Minibinder variants against the copper chaperone PCu(A)C

Flexible methionines, a charged arginine and loops rich in proline and glycine share one surface of the Caulobacteraceae copper chaperone PCu(A)C. A binder here, in this case an 88-residue minibinder, has to cover greasy side chains while accommodating the polar groups among them. All structures and effects described are computed, and none comes from experiment.

Target sequence: MKRFAPLLLLALAACGSPAAKPSAGARVEVTDPWCRATPNGAPTGGCFVTLTAIGGGDRLVRVSTDRARTVQIHEMSTGGGVMKMGEMAEGLLLPDGRPQALAPGGSHIMLVGLTGPLVAGETVTLALTFQHAPQMDVRAQVRPIGATAGADHMAH

Starting binder, the first lead: DLRVRFGREGDDYYYAVAVIRARSEREFRRLLRRFRRRLRRFLRRHLPEYADEIRDDGDDFGHLPDWFYFREGDLDVFQFVFGFRRRR

Backbone model:
Amino acid sequence: MKRFAPLLLLALAACGSPAAKPSAGARVEVTDPWCRATPNGAPTGGCFVTLTAIGGGDRLVRVSTDRARTVQIHEMSTGGGVMKMGEMAEGLLLPDGRPQALAPGGSHIMLVGLTGPLVAGETVTLALTFQHAPQMDVRAQVRPIGATAGADHMAH
Amino acid sequence: DLRVRFGREGDDYYYAVAVIRARSEREFRRLLRRFRRRLRRFLRRHLPEYADEIRDDGDDFGHLPDWFYFREGDLDVFQFVFGFRRRR
């Protein structure tokens, strides 16, 4: 008799909905993927991209590359102390149809434990893993140290 | 621990890389002040038009750096890359 009471409590877990599947054709559009050449003395590299979820909201969960031991998605913030920032452990939220920029001076992709310097003119392949959209490989061109996003000068 | 490298790209672009390894915010601020002094000295020598633009503002050096953060055991590791283009 009392052994069946726990099974009734498990029925309450059915009130929690599983994560909804994205609509058919869910994808992420990638714009302006690039990495900065590593200056002498830099132990890490930085990569930048703009992502737009199509066919429903999504989340960039993980990034990987053969050019680094680990890759982190970092949020940049000055709130709550000078350096109270770190890896976005839950990844980057991609609202439906809204471009989300990982750009210099903001949130970015950090390459830790580089296999070697990133040299201008090279290409870094970033494997992007999403919550809903299929994983995709993105080719990011390495730009000179003084370059900015697009054609813009480092003015900001 | 503070490690600083200065460099040039082309004829008119200079950069500074600082790597700070710190156990505490107090140590970080101390090392950051040391870096600021070295950066001002470098700019006075090579790009004097920028030397007075380095502020004693914790998150604003007058130029927005690329900066990165990660942990290494008990250490907070910060990498800063500042870039300066000669004004002509």

The first design combines V19I and F70H. Binder V19 rests on target P43, and F70 lies against target T44, M110 and V112. For this variant, the predicted strength of binding shrinks. No reliable pose emerges. Histidine may be too polar for the methionine and valine, but neither mutation is tested alone, and both are dropped.

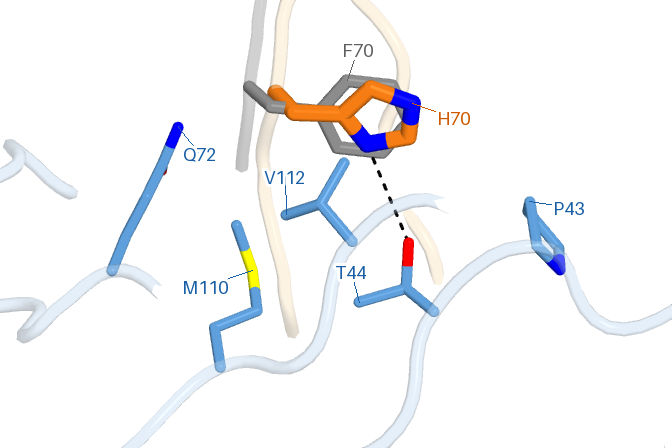
F70H, with the old side chain gray, the new one orange, and target P43, T44, Q72, M110 and V112 blue. Throughout, dashed lines are the polar contacts of just the one model drawn; the text counts only contacts that most of the models share.

E9L replaces a first-strand glutamate that touches target P144 and I145 and hydrogen-bonds to the backbone of I145 and G146. The sequence containing E9L is predicted to bind more loosely, so the start remains the current lead. The pose is uncertain, though leucine's inability to form those hydrogen bonds is a plausible cause.

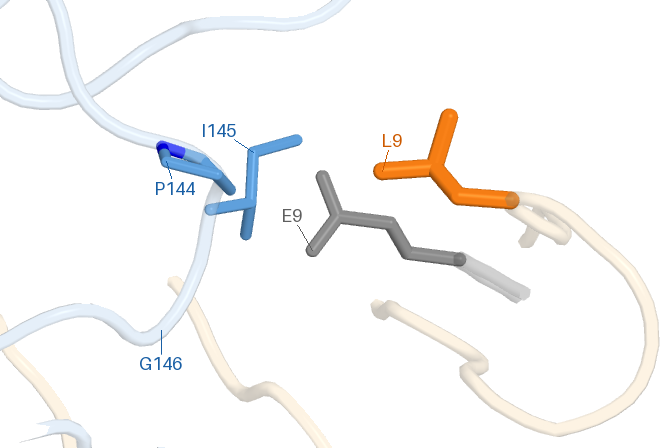
E9L beside target P144, I145 and G146.

P65L changes a third-strand proline with no consistent target contact. Built from the current lead, this variant is modelled as by far the stronger binder, and it takes over. L65 leans on target R36. Binder Y15, V17 and F68 gain contacts with target N40, G41 and T44 respectively, while T44 loses its packing with binder F70 and a hydrogen bond with Q79. Leucine probably helps by covering the arginine's hydrocarbon stem, and removing proline may also relax the strand.

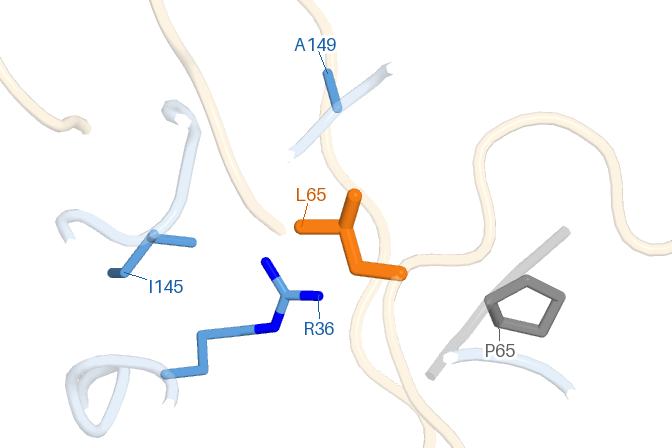
P65L with target R36, I145 and A149.

The next design pairs E25Q, at a helix position without steady contact, with Q79D on the fourth strand. Q79 touches target A42 and T44 and hydrogen-bonds to the T44 backbone. The computed outcome is a less stable complex, and the current lead stays. Q25 remains unengaged, while D79 touches target P43 and bonds to T44 without the backbone link. Aspartate is shorter and lacks an amide donor, which may explain the loss.

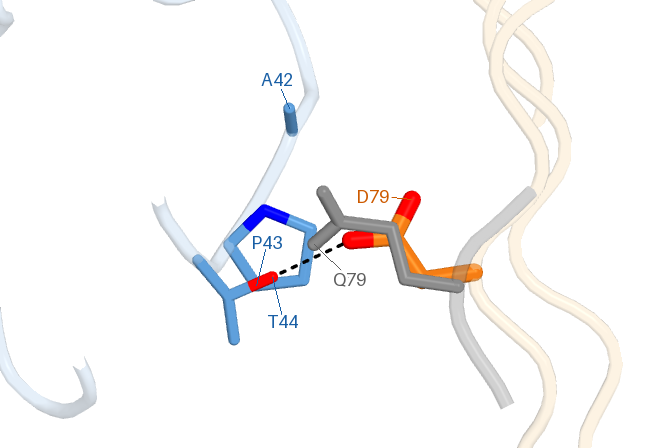
Q79D against target A42, P43 and T44.

D66Y and F78Y come together. Binder D66 forms a salt bridge with target R36, and F78 only grazes target V82 and M83. With these mutations, the binder is expected to hold the target less firmly, so neither is kept. Y66 meets target R36, M110 and the T44 backbone, and Y78 meets M83. However, the pose shifts, separating binder V19 from target P43 and binder F68 from target G45 and G46. The new contacts may not repay the lost charge pair and packing.

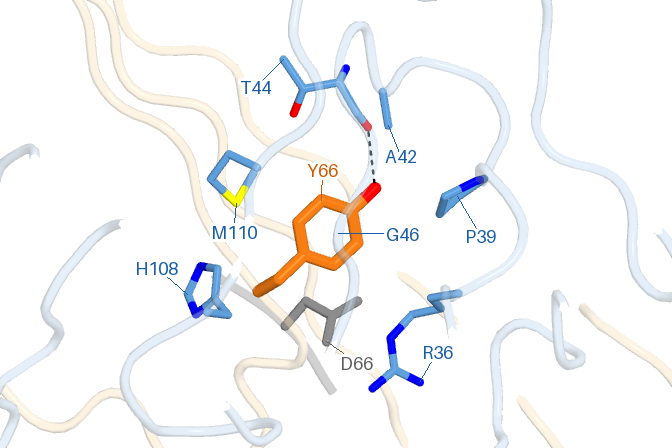
D66Y among target residues including R36, T44 and M110.

Y15N alters a second-strand tyrosine that covers target P39, N40 and I145 and bonds to the N40 backbone. Under Y15N, the modelled interface becomes weaker, and the current lead stands. N15 reaches only I145, the binder moves, and the backbone hydrogen bond from binder Y69 to target H74 disappears. Asparagine seems too small to span both target loops.

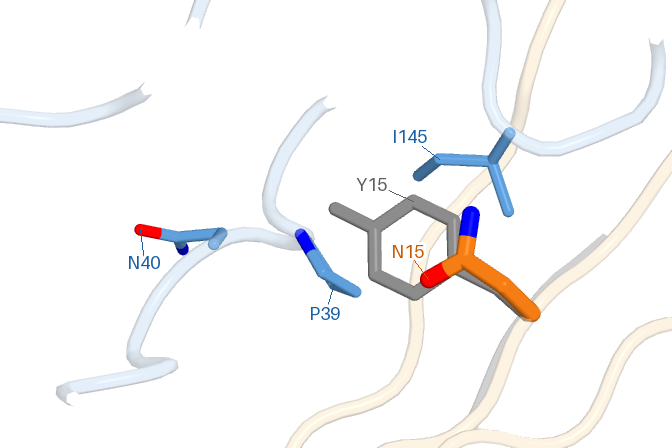
Y15N near target P39, N40 and I145.

E25L acts on the helix glutamate, which has no regular partner on the target. For this variant, the predicted strength of binding persists, and the mutation is not carried forward. L25 finds no partner either, which probably explains the result, although binder Y15 loses its packing against target N40.

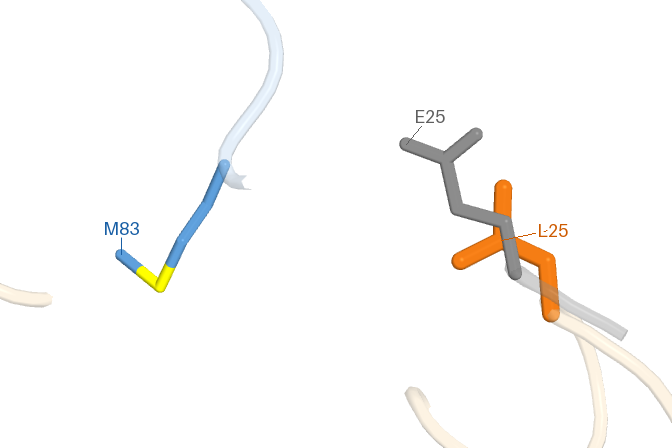
E25L with target M83.

Another design joins E25N, at that same helix position, to L65P, which replaces the leucine lying against target R36. This sequence is predicted to bind far more loosely and is set aside. N25 makes no steady contact, P65 merely brushes target G105, and binder D66 loses its packing with R36. Binder Y15 and V17 also give up packing with target N40 and G41. Proline is the likely cause, since the opposite mutation alone gives a large gain.

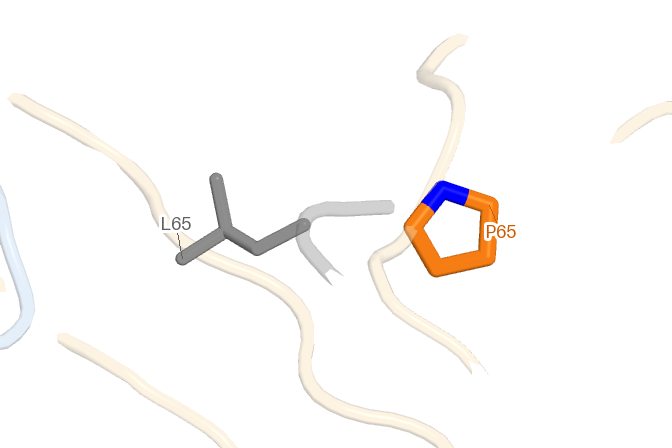
L65P, with the old binder laid onto the new pose and no target residue near enough to draw.

D66P and Q79F replace the salt-bridge partner of target R36 and the glutamine bonded to the target T44 backbone. Relative to the current lead, the variant is computed to be much the weaker binder, and it is dropped. No dependable pose is available. Neither new side chain can supply the old polar interaction, and proline may distort the strand, but their shares cannot be separated.

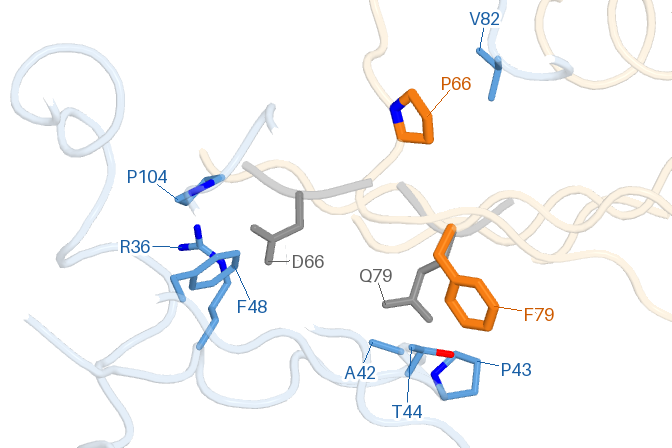
D66P and Q79F laid onto the earlier design's pose, with target residues including R36, A42 and T44.

R5H and Y13F sit on the first and second strands. R5 touches target N40 and G41, while Y13 lies over target I145 and G146. The predicted outcome is a far more stable complex, making this the current lead. H5 contacts target P39 and G41 and bonds to the N40 backbone, as binder Y15 lets go of N40. F13 keeps the tyrosine's contacts, and binder F70 gains target V112. A compact ring at position 5 may fit the loop better than arginine, though either mutation could carry the gain.

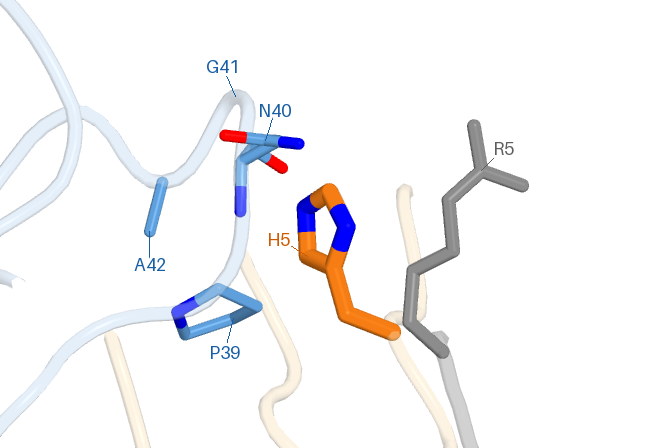
R5H beside target P39, N40, G41 and A42.

H5F exchanges that loop-binding histidine, and W67M replaces a third-strand tryptophan spread over target M76, M83, K84 and M85. With both, the binder is predicted to hold the target more firmly, and it becomes the current lead. F5 loses the N40 hydrogen bond but covers target P39, G41 and A42, while M67 retains the methionine contacts. Binder R3 now bonds to the target G41 backbone, and the binder Y69 backbone to target H74. Broader nonpolar cover of the loop, a more pliable fit among the methionines, or both may be responsible.

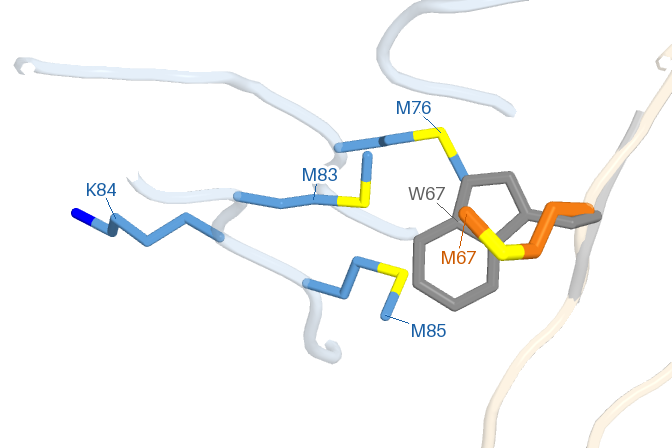
W67M against target M76, M83, K84 and M85.

E25R reverses the charge of the helix glutamate, still without a steady target contact. Under E25R, the modelled interface becomes neither stronger nor weaker, and the current lead keeps E25. Arginine is equally unengaged, so this position probably lies too far out for its charge to matter.

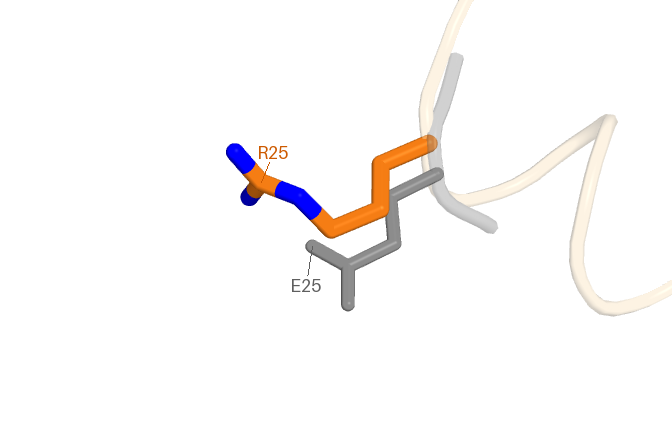
E25R, with no target residue close enough to draw.

F13M and F68Y change two rings. F13 touches target I145 and G146, and F68 lies across target T44, G45, G46, H108 and M110. For this variant, the expected strength of binding stays about level, and the current lead is retained. Y68 keeps those contacts and adds a hydrogen bond to the G46 backbone, while binder M13 and L65 are both out of contact with I145. A gain and a loss may cancel, or both may be unimportant.

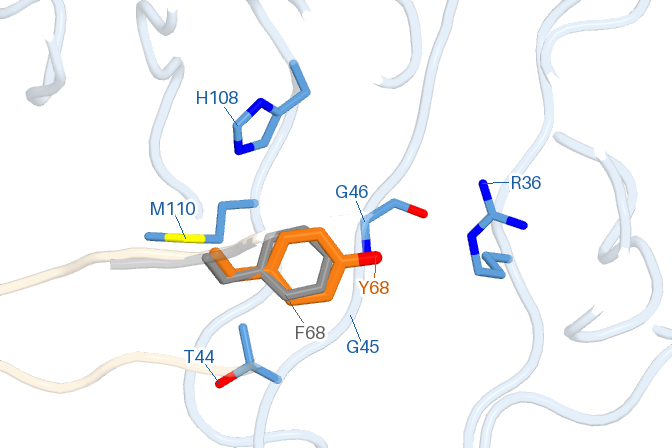
F68Y with target R36, T44, G45, G46, H108 and M110.

R3E and Y69H follow. R3 bonds to the target G41 backbone, while Y69 rests on target M85 and bonds through its own backbone to target H74. The sequence containing both is predicted to bind about as tightly as the current lead and does not replace it. E3 loses contact, whereas H69 preserves the tyrosine's interactions. The arginine's bond appears dispensable, and a backbone bond need not depend on the side chain.

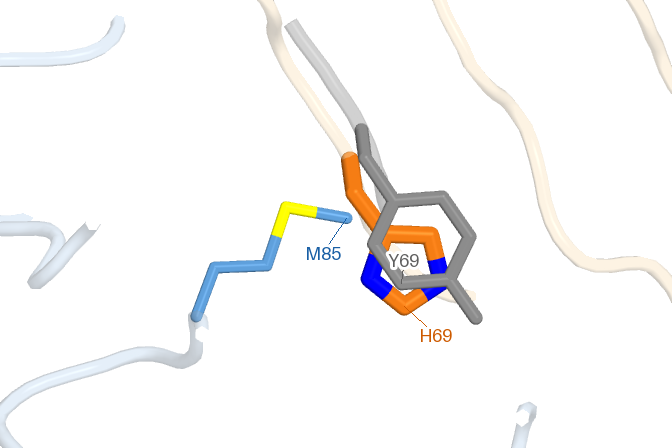
Y69H next to target M85.

V17M lengthens a second-strand valine that touches target P39. Built from the current lead, this variant is the weaker binder in the prediction and is not kept. M17 reaches target P39 and A42, but binder F5 loses both, and R3 loses its bond to target G41. Methionine probably crowds the neighbouring ring off the loop.

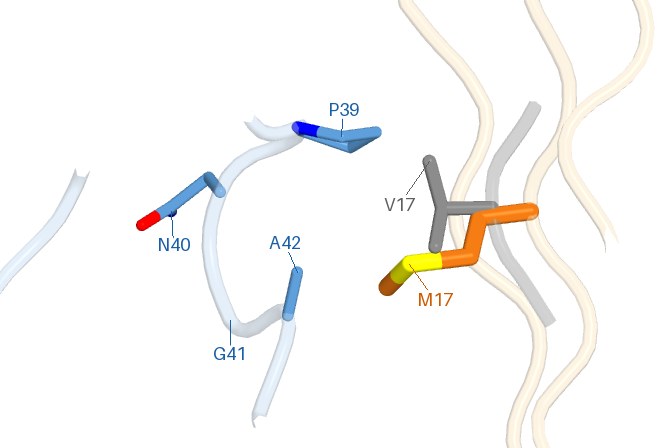
V17M beside target P39, N40, G41 and A42.

The best design overall carries R5F, Y13F, P65L and W67M. Its interface is confidently modelled, and its predicted binding is far better than that of the start.

Final sequence: DLRVFFGREGDDFYYAVAVIRARSEREFRRLLRRFRRRLRRFLRRHLPEYADEIRDDGDDFGHLLDMFYFREGDLDVFQFVFGFRRRR

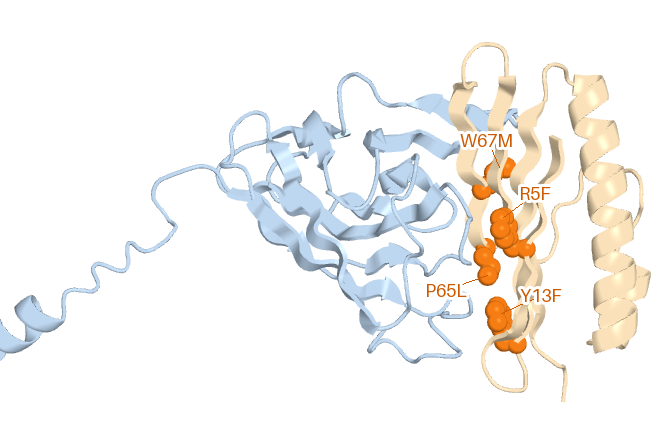
The whole final complex, with the target pale blue, the binder pale orange and the side chains that differ from the start as orange spheres.

Against this target, the predictions favor a largely nonpolar sheet face with well-placed polar anchors. The clearest single preference is leucine over proline at binder position 65. Along that strand, the favored design sets D66 against target R36, M67 among the target methionines, and aromatic rings at 68 and 70 near target M110. The target loops around P39 and I145 are best served by rings at binder positions 5, 13 and 15, with a small valine at 17. Binder E9 and Q79 supply hydrogen bonds to the target backbone. Evidence for positions 5, 13, 66, 67, 68, 70 and 79 comes only from paired mutations, so those preferences are less certain.

Binder position 25 accepts leucine or arginine, and positions 3 and 69 appear tolerant. The predictions disfavor proline in the third strand, trading polar anchors for hydrophobic side chains, shrinking Y15, and lengthening V17 into its neighbour's space.